Study notes: a nanobody against a DUF2283 domain-containing protein

The target is a DUF2283 domain-containing protein, and the sequence shown may be only one domain of it.

Target sequence: MNSVRITYDSEGDTLYISFGQPRGGTGYQISDQILLRLEPAGCVPVGLTIFNFLHHINSGQGIELDDVDDDLATALASKPVSQFLRVRKHNGKLAAYLREPSLREAVST

The binder is a nanobody of 113 residues, numbered here sequentially along the chain.

Starting binder sequence: QVQLVESGGGLVQPGRSLRLSCAASGYDDDFLYMAWYRQAPGKQRELVASIINWSIKNYADSVKGRFTISRDNGKNTVYLQMNSLKPEDTAVYYCNVNVGDYWGQGTQVTVSS

Predicted starting complex, target first:
Amino acid sequence: MNSVRITYDSEGDTLYISFGQPRGGTGYQISDQILLRLEPAGCVPVGLTIFNFLHHINSGQGIELDDVDDDLATALASKPVSQFLRVRKHNGKLAAYLREPSLREAVST
Amino acid sequence: QVQLVESGGGLVQPGRSLRLSCAASGYDDDFLYMAWYRQAPGKQRELVASIINWSIKNYADSVKGRFTISRDNGKNTVYLQMNSLKPEDTAVYYCNVNVGDYWGQGTQVTVSS
């Protein structure tokens, strides 16, 4: 099982999630609210940043994703990411939903 | 709650074909990841085929060229077309969605003379 580190910045309302040991990666801003970091070569996720976290988790609204290519789609479907984001297709567009019990519990501690 | 219903399994002779179906219900949206796994007696469950984002298809080496995964747009239904079946394809076939989150009960495929 890969370790997961979660850090919440309450002043900025920003959640930072790291998958496994800290390592370099390329950041992809897949929406105004979600930054997904991948290893430089491939589709292996290394981190996830969620801006305006409490606002979105409290609303329960989906976050429309921008221009998701095959590497990003593969990373979104991977187990590390999918345990925090559920991705659905609505009216031809992909949207991410925050998995409330896991993420809300993480910031309460 | 998500429910997965597999169908299409059976007993067939070597060289024949079967088409498996799996319908996912319990949600209104479409899943990004859908897959077929199989487990033969005494073996570990193995990935047979996966489809991501309705387009990215992956296959186990043992089934490439014989099996085809597909899904309907606008439906959470995934198919596995199995051609040129061999006795070594005998297994319980399981539908999986959302990368291990949900599993069906399985459908038996038996390839025998």

The site on the target joins a helical stretch to neighboring strands. The helical part offers small and greasy residues, among them A73, L76 and A77, with D70 and S82 nearby. The strands add greasy V87 and L94, but also the positively charged R86, R88 and K89, along with H90 and Y97; R99 lies in a loop. In the starting model, the binder's L32 sits against the target's L76, A77 and V87, its W54 covers K89, and its D29 and D101 form salt bridges with target arginines. All structures here, and every gain, loss or tie, are computed estimates, not measurements.

Each candidate below is compared with the running best, which begins as the starting design.

Statement: D30L/L32F would impair recognition of the target. True? Not true; recognition is predicted to improve greatly, and both changes are carried forward. In CDR1, the binder's D30 only grazes the target's V87, R88 and K89. L30 instead lies against K89, and its backbone hydrogen-bonds with the backbone of K89. The binder's L32 already meets L76, A77 and V87 on the target; F32 keeps these and adds A73 and L94. Elsewhere, D101 gains a salt bridge with R86, while Y33 loses its contact with A77. A larger aromatic side chain probably suits this greasy patch, but the two changes came together, so neither can claim the credit.

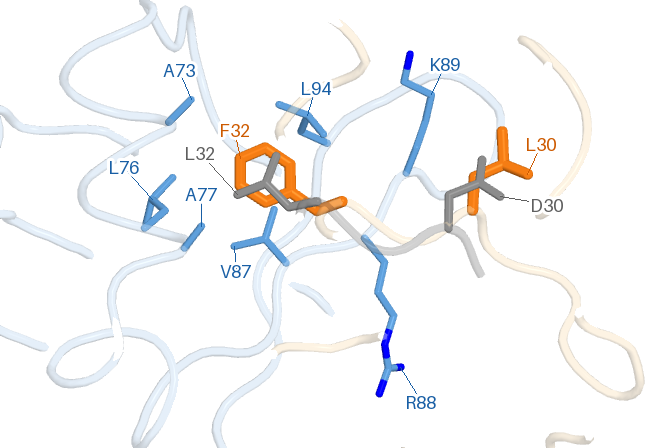
Close-up of D30L and L32F, with the old side chains gray, the new ones orange, and the target's A73, L76, A77, V87, R88, K89 and L94 blue. These views use one predicted model apiece and draw its polar contacts as dashes; the description keeps to bonds found in a majority of the models.

If we swap in the W54Y variant, does the binder hold onto the target any differently? Yes, it is predicted to lose some hold, so W54 stays. This CDR2 tryptophan lies against the target's K89, whereas Y54 makes only slight contact there. The likely reason is size: tyrosine has a smaller ring system with which to cover the lysine.

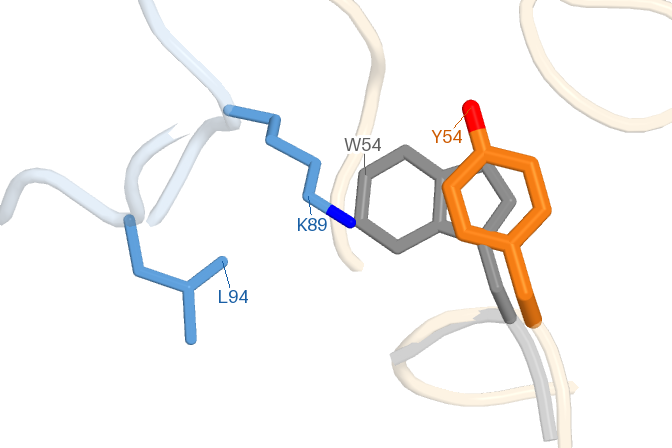
Close-up of W54Y beside the target's K89 and L94.

Working through this panel of designs, would you say D101E makes the binder stick better to the target? No, predicted binding stays roughly where it was, and the running best keeps D101. That CDR3 aspartate forms salt bridges with the target's R86 and R99. E101 keeps the one to R86 and loses the one to R99. Both side chains are negatively charged, and holding one arginine may be enough here.

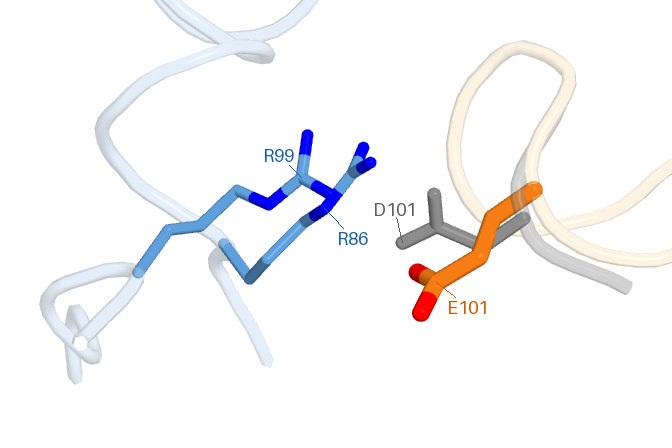
Close-up of D101E with the target's R86 and R99.

Would you be able to tell me whether D29S/V99N damages the interface between this binder and the target? No, binding is predicted to hold at about the same level, and neither change is adopted. In the running best, the binder's D29 lies against the target's R88 and H90 and hydrogen-bonds to H90; S29 keeps only the contact with R88. In CDR3, V99 rests on the target's S82, while the side chain of N99 hydrogen-bonds to the backbone of A77. The new polar contact may offset what is lost at position 29, though the pair cannot be separated.

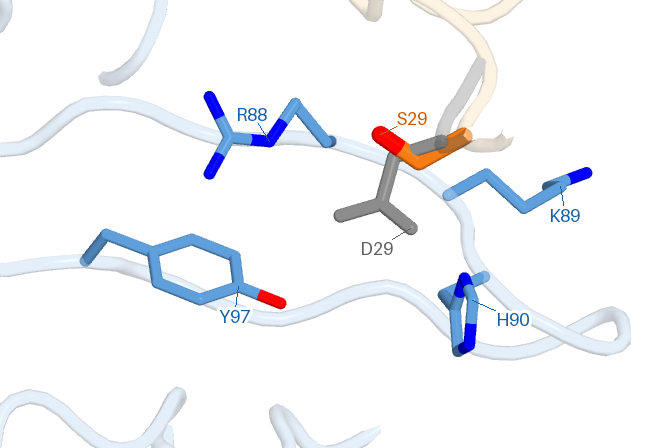
Close-up of D29S with the target's R88, K89, H90 and Y97.

Would you expect I56G/D101P to help this binder engage the target? No, it is predicted to hinder engagement severely, and the running best is unchanged. Before the changes, the binder's I56 sits against the target's D70, and D101 bridges to R86 and R99. With both replaced, the model no longer places the binder reliably, so there are no new contacts to interpret. Glycine has no side chain to fill the space and proline has no charge for the arginines, either of which could contribute; the result does not say which matters more.

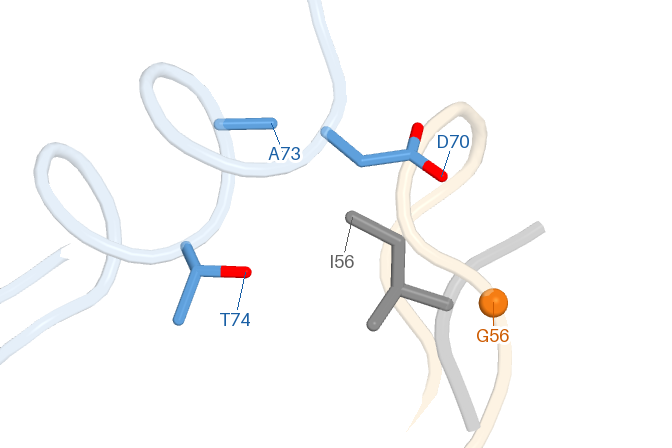
Close-up of I56G, laid onto the earlier design's pose, near the target's D70, A73 and T74.

Statement: D29E would impair recognition of the target. True? True, recognition is predicted to be impaired, and D29 remains. E29 still lies against the target's R88 and H90, but its hydrogen bond goes to Y97 instead of H90. Meanwhile the binder's F31 settles against R88 and its N98 hydrogen-bonds to R88. The charge is the same and the contacts are no fewer, so they do not explain the loss.

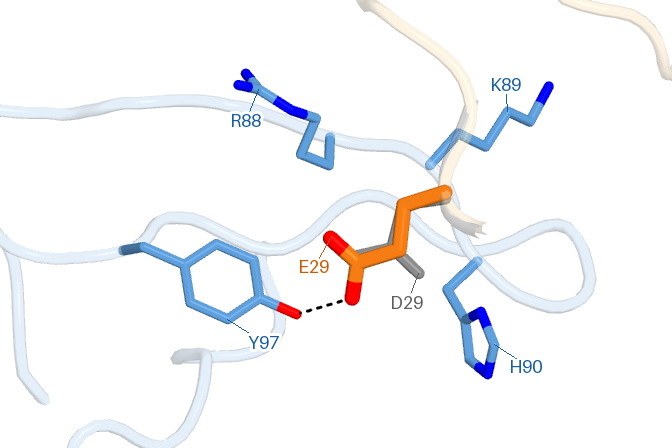
Close-up of D29E with the target's R88, K89, H90 and Y97.

If proline takes that same place, as D29P, does the binder hold onto the target any differently? Not really; the prediction is about the same as before, and D29 is kept. P29 still touches the target's R88 but gives up H90, including the hydrogen bond. Around it, the binder's F31 and N98 both pick up R88, and Y33 reaches A77. Those neighboring gains may make up for the lost polar contact.

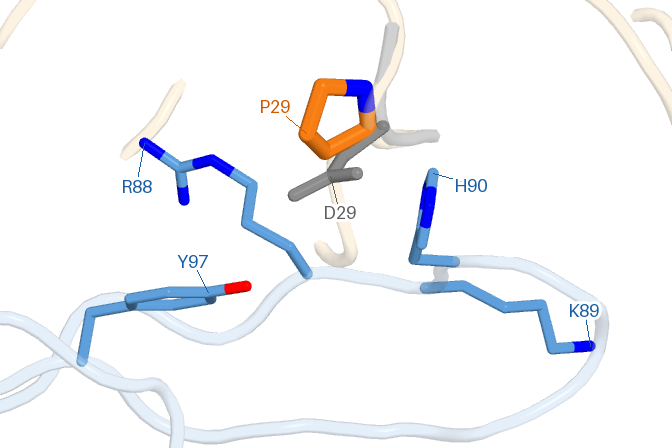
Close-up of D29P with the target's R88, K89, H90 and Y97.

I would appreciate your view on another candidate: does Y33L make the binder stick better to the target? No, it is predicted to make binding worse, and Y33 stays. Tyrosine and leucine alike make only light contact with the target's A77 from this CDR1 position. The binder's D29 even gains a salt bridge with R88 and a contact with K89. The listed contacts therefore give no reason for the decline.

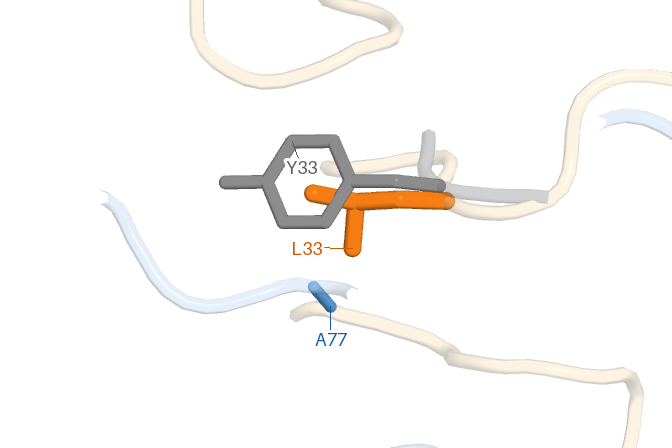
Close-up of Y33L beside the target's A77.

Does Y27E damage the interface between this binder and the target? No, it likely benefits binding: the prediction is better, and E27 joins the running best. The binder's Y27 lies against the target's R88 and hydrogen-bonds to it, while E27 touches R88 only lightly. Nearby, F31 now meets R88 and Y33 meets A77. The direct contacts at position 27 shrink, so they do not account for the gain by themselves; a negative charge close to a positive arginine may help.

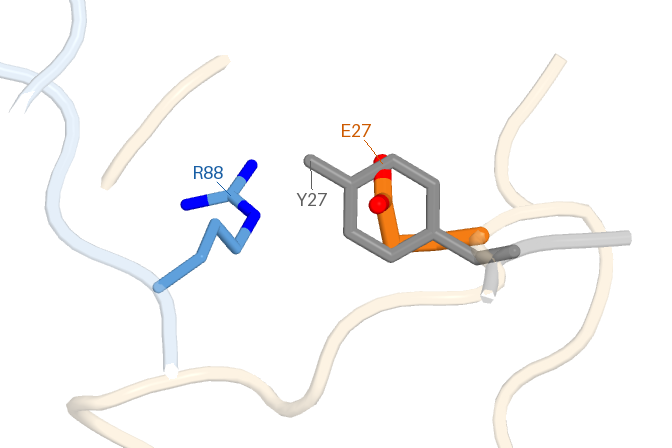
Close-up of Y27E beside the target's R88.

Would you expect N98D to help this binder engage the target? Yes, it should help: predicted binding improves, and D98 is carried forward. The binder's N98, in CDR3, makes only faint contact with the target's A77 and S82. D98 turns to the arginines, resting against R86 and forming salt bridges with both R86 and R88. The binder's E27 also gains a salt bridge with R88, while F32 and Y33 give up A77. Opposite charges meeting is the probable reason, and it appears to outweigh the lost greasy contact.

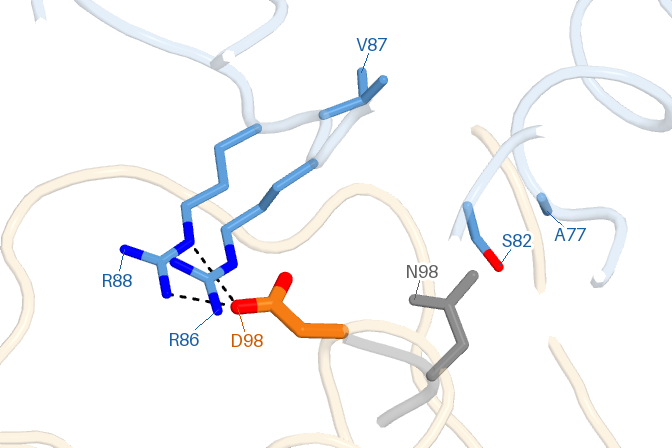
Close-up of N98D with the target's A77, S82, R86, V87 and R88.

Statement: L30V would impair recognition of the target. True? True, recognition is predicted to be impaired, and L30 stays. The backbone hydrogen bond with the target's K89 survives, but V30 no longer lies against that lysine, and the binder's N53 loses A73. Valine's shorter side chain probably covers K89 less well.

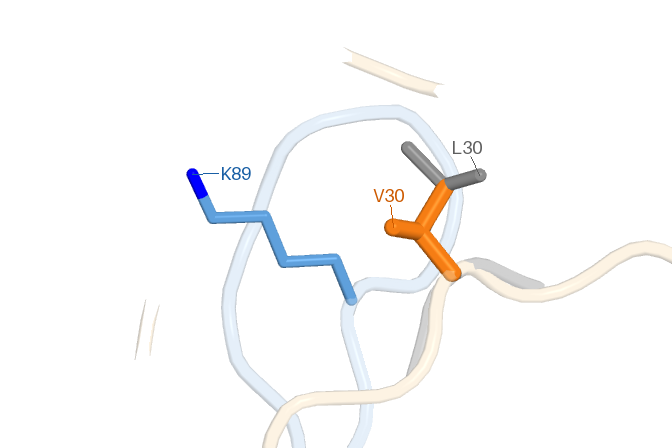
Close-up of L30V beside the target's K89.

If we swap in glutamate there instead, as L30E, does the binder hold onto the target any differently? Not really; predicted binding is about the same, and the running best keeps L30. E30 preserves both the backbone hydrogen bond with the target's K89 and the side-chain contact against it. Glutamate is probably long enough to cover the lysine as leucine does.

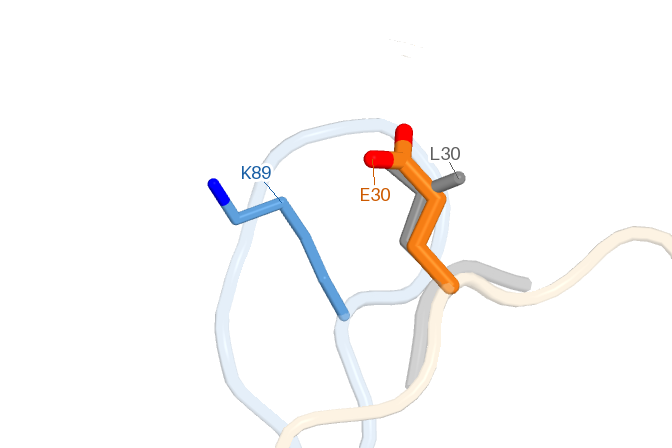
Close-up of L30E beside the target's K89.

Next in the panel is F32W: does it make the binder stick better to the target? No, it is predicted to make binding far worse, and F32 is retained. W32 keeps the target's A73, L76, V87 and L94 and adds A77 and R88, while the binder's N53 loses A73. More contacts, yet a much poorer prediction: the contacts do not explain it, though tryptophan's extra bulk may be hard to accommodate.

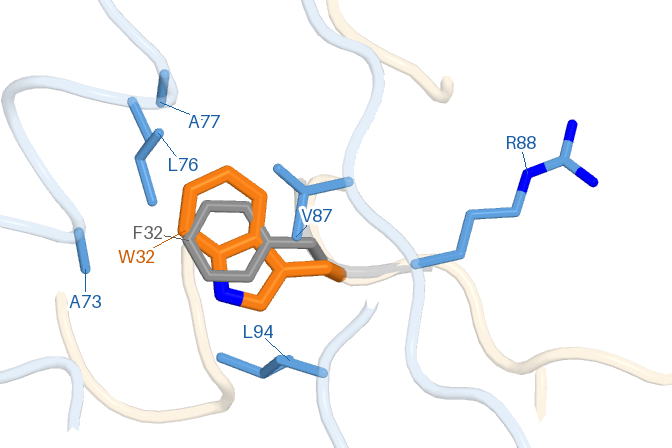
Close-up of F32W with the target's A73, L76, A77, V87, R88 and L94.

Does I52V damage the interface between this binder and the target? No, binding likely holds, with a prediction about equal to the running best, which keeps I52. From CDR2, isoleucine and valine both sit against the target's A73 and A77. Both are greasy and similar in size, which probably explains the tie.

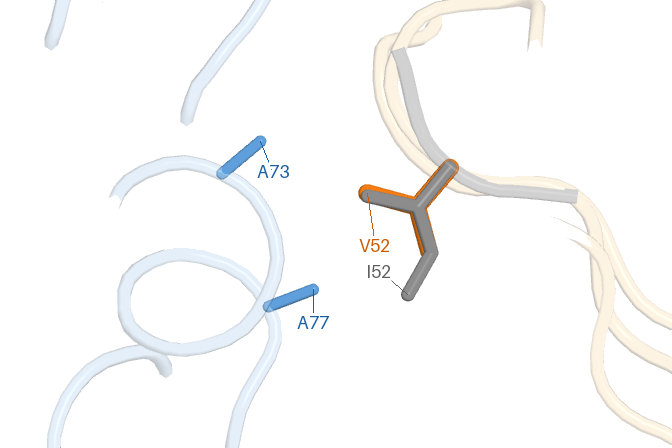
Close-up of I52V with the target's A73 and A77.

Would you expect F32L/Y102A to help this binder engage the target? No, it is predicted to hinder engagement, and neither change is kept. L32 gives up the target's A73 and regains A77, still touching L76, V87 and L94. The binder's Y102 brushes R86 and R88, whereas A102 has no lasting contact. D98 also loses R86, both the contact and the salt bridge, though Y33 gains A77 and I52 gains T74. Two smaller side chains probably leave less to hold with, but their shares cannot be told apart.

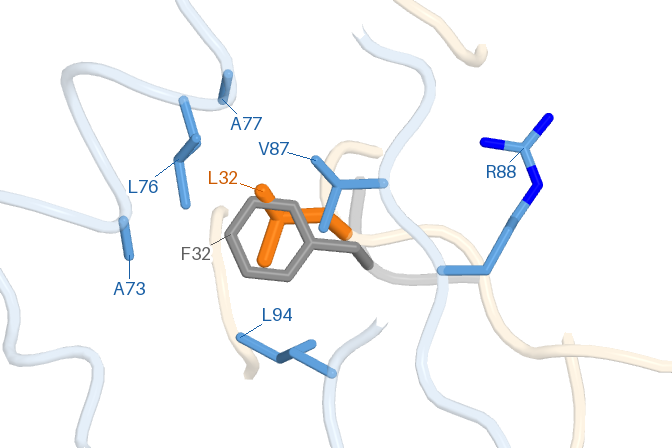
Close-up of F32L with the target's A73, L76, A77, V87, R88 and L94.

Statement: F32G/I56H would impair recognition of the target. True? True, recognition is predicted to be impaired severely, and the running best stands. The binder's F32 fills the greasy patch of A73, L76, V87 and L94 on the target, and I56 sits against D70. With both replaced, the modelled placement becomes too uncertain to read contacts from. Removing the aromatic ring altogether is a plausible cause, but I56H changed at the same time.

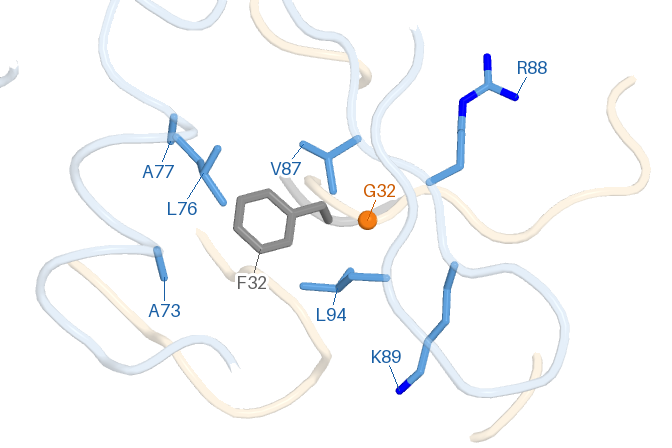
Close-up of F32G with the target's A73, L76, A77, V87, R88, K89 and L94.

If we swap in the Y33I variant, does the binder hold onto the target any differently? Yes, it is predicted to lose some hold, and Y33 stays. I33 touches the target's A77 as lightly as tyrosine does, but the binder's D29 loses its hydrogen bond to Y97. Isoleucine lacks tyrosine's ring and polar group, which may matter in ways these contacts do not show.

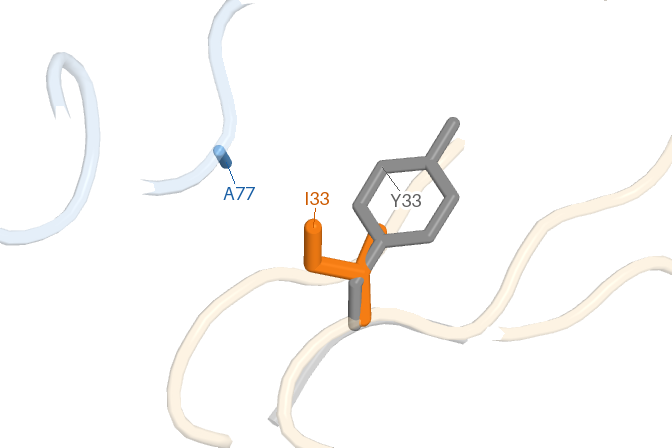
Close-up of Y33I beside the target's A77.

The overall best is therefore the candidate that gained N98D, carrying D30L, L32F, Y27E and N98D together. It is predicted to be far better than the starting design.

Final binder sequence: QVQLVESGGGLVQPGRSLRLSCAASGEDDLFFYMAWYRQAPGKQRELVASIINWSIKNYADSVKGRFTISRDNGKNTVYLQMNSLKPEDTAVYYCNVDVGDYWGQGTQVTVSS

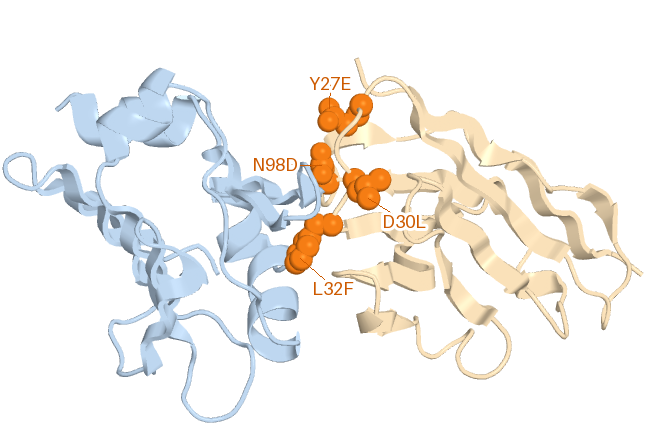
The whole final complex, with the target pale blue, the binder pale orange, and the side chains that differ from the start shown as orange spheres.

What does this target want from a binder? The predictions favor a greasy center ringed by negative charge. At the center is position 32, where phenylalanine meets A73, L76, V87 and L94 on the target. Tryptophan there is predicted to be far worse; leucine and glycine also accompany poorer predictions, but only alongside other changes.

Around that center, the target's arginines favor acids on the binder: glutamate at 27, aspartate at 98, and either acid at 101. Charge alone is not a rule, since at position 29 glutamate is predicted to be worse than aspartate, while proline does as well, as does serine when paired with V99N.

The target's K89 favors broad cover: tryptophan rather than tyrosine at 54, and leucine or glutamate rather than valine at 30. Position 33 favors tyrosine over leucine or isoleucine, for reasons the contacts leave open. Position 52 accepts isoleucine or valine. Isoleucine at 56 looks worth keeping, though its replacements were tried only in pairs, so its own weight is uncertain.

The predictions advise against trimming side chains that cover K89, overfilling position 32, and giving up the acid at 101 together with the isoleucine at 56. They also caution against counting contacts alone, because F32W gains some and is still predicted to bind far less well.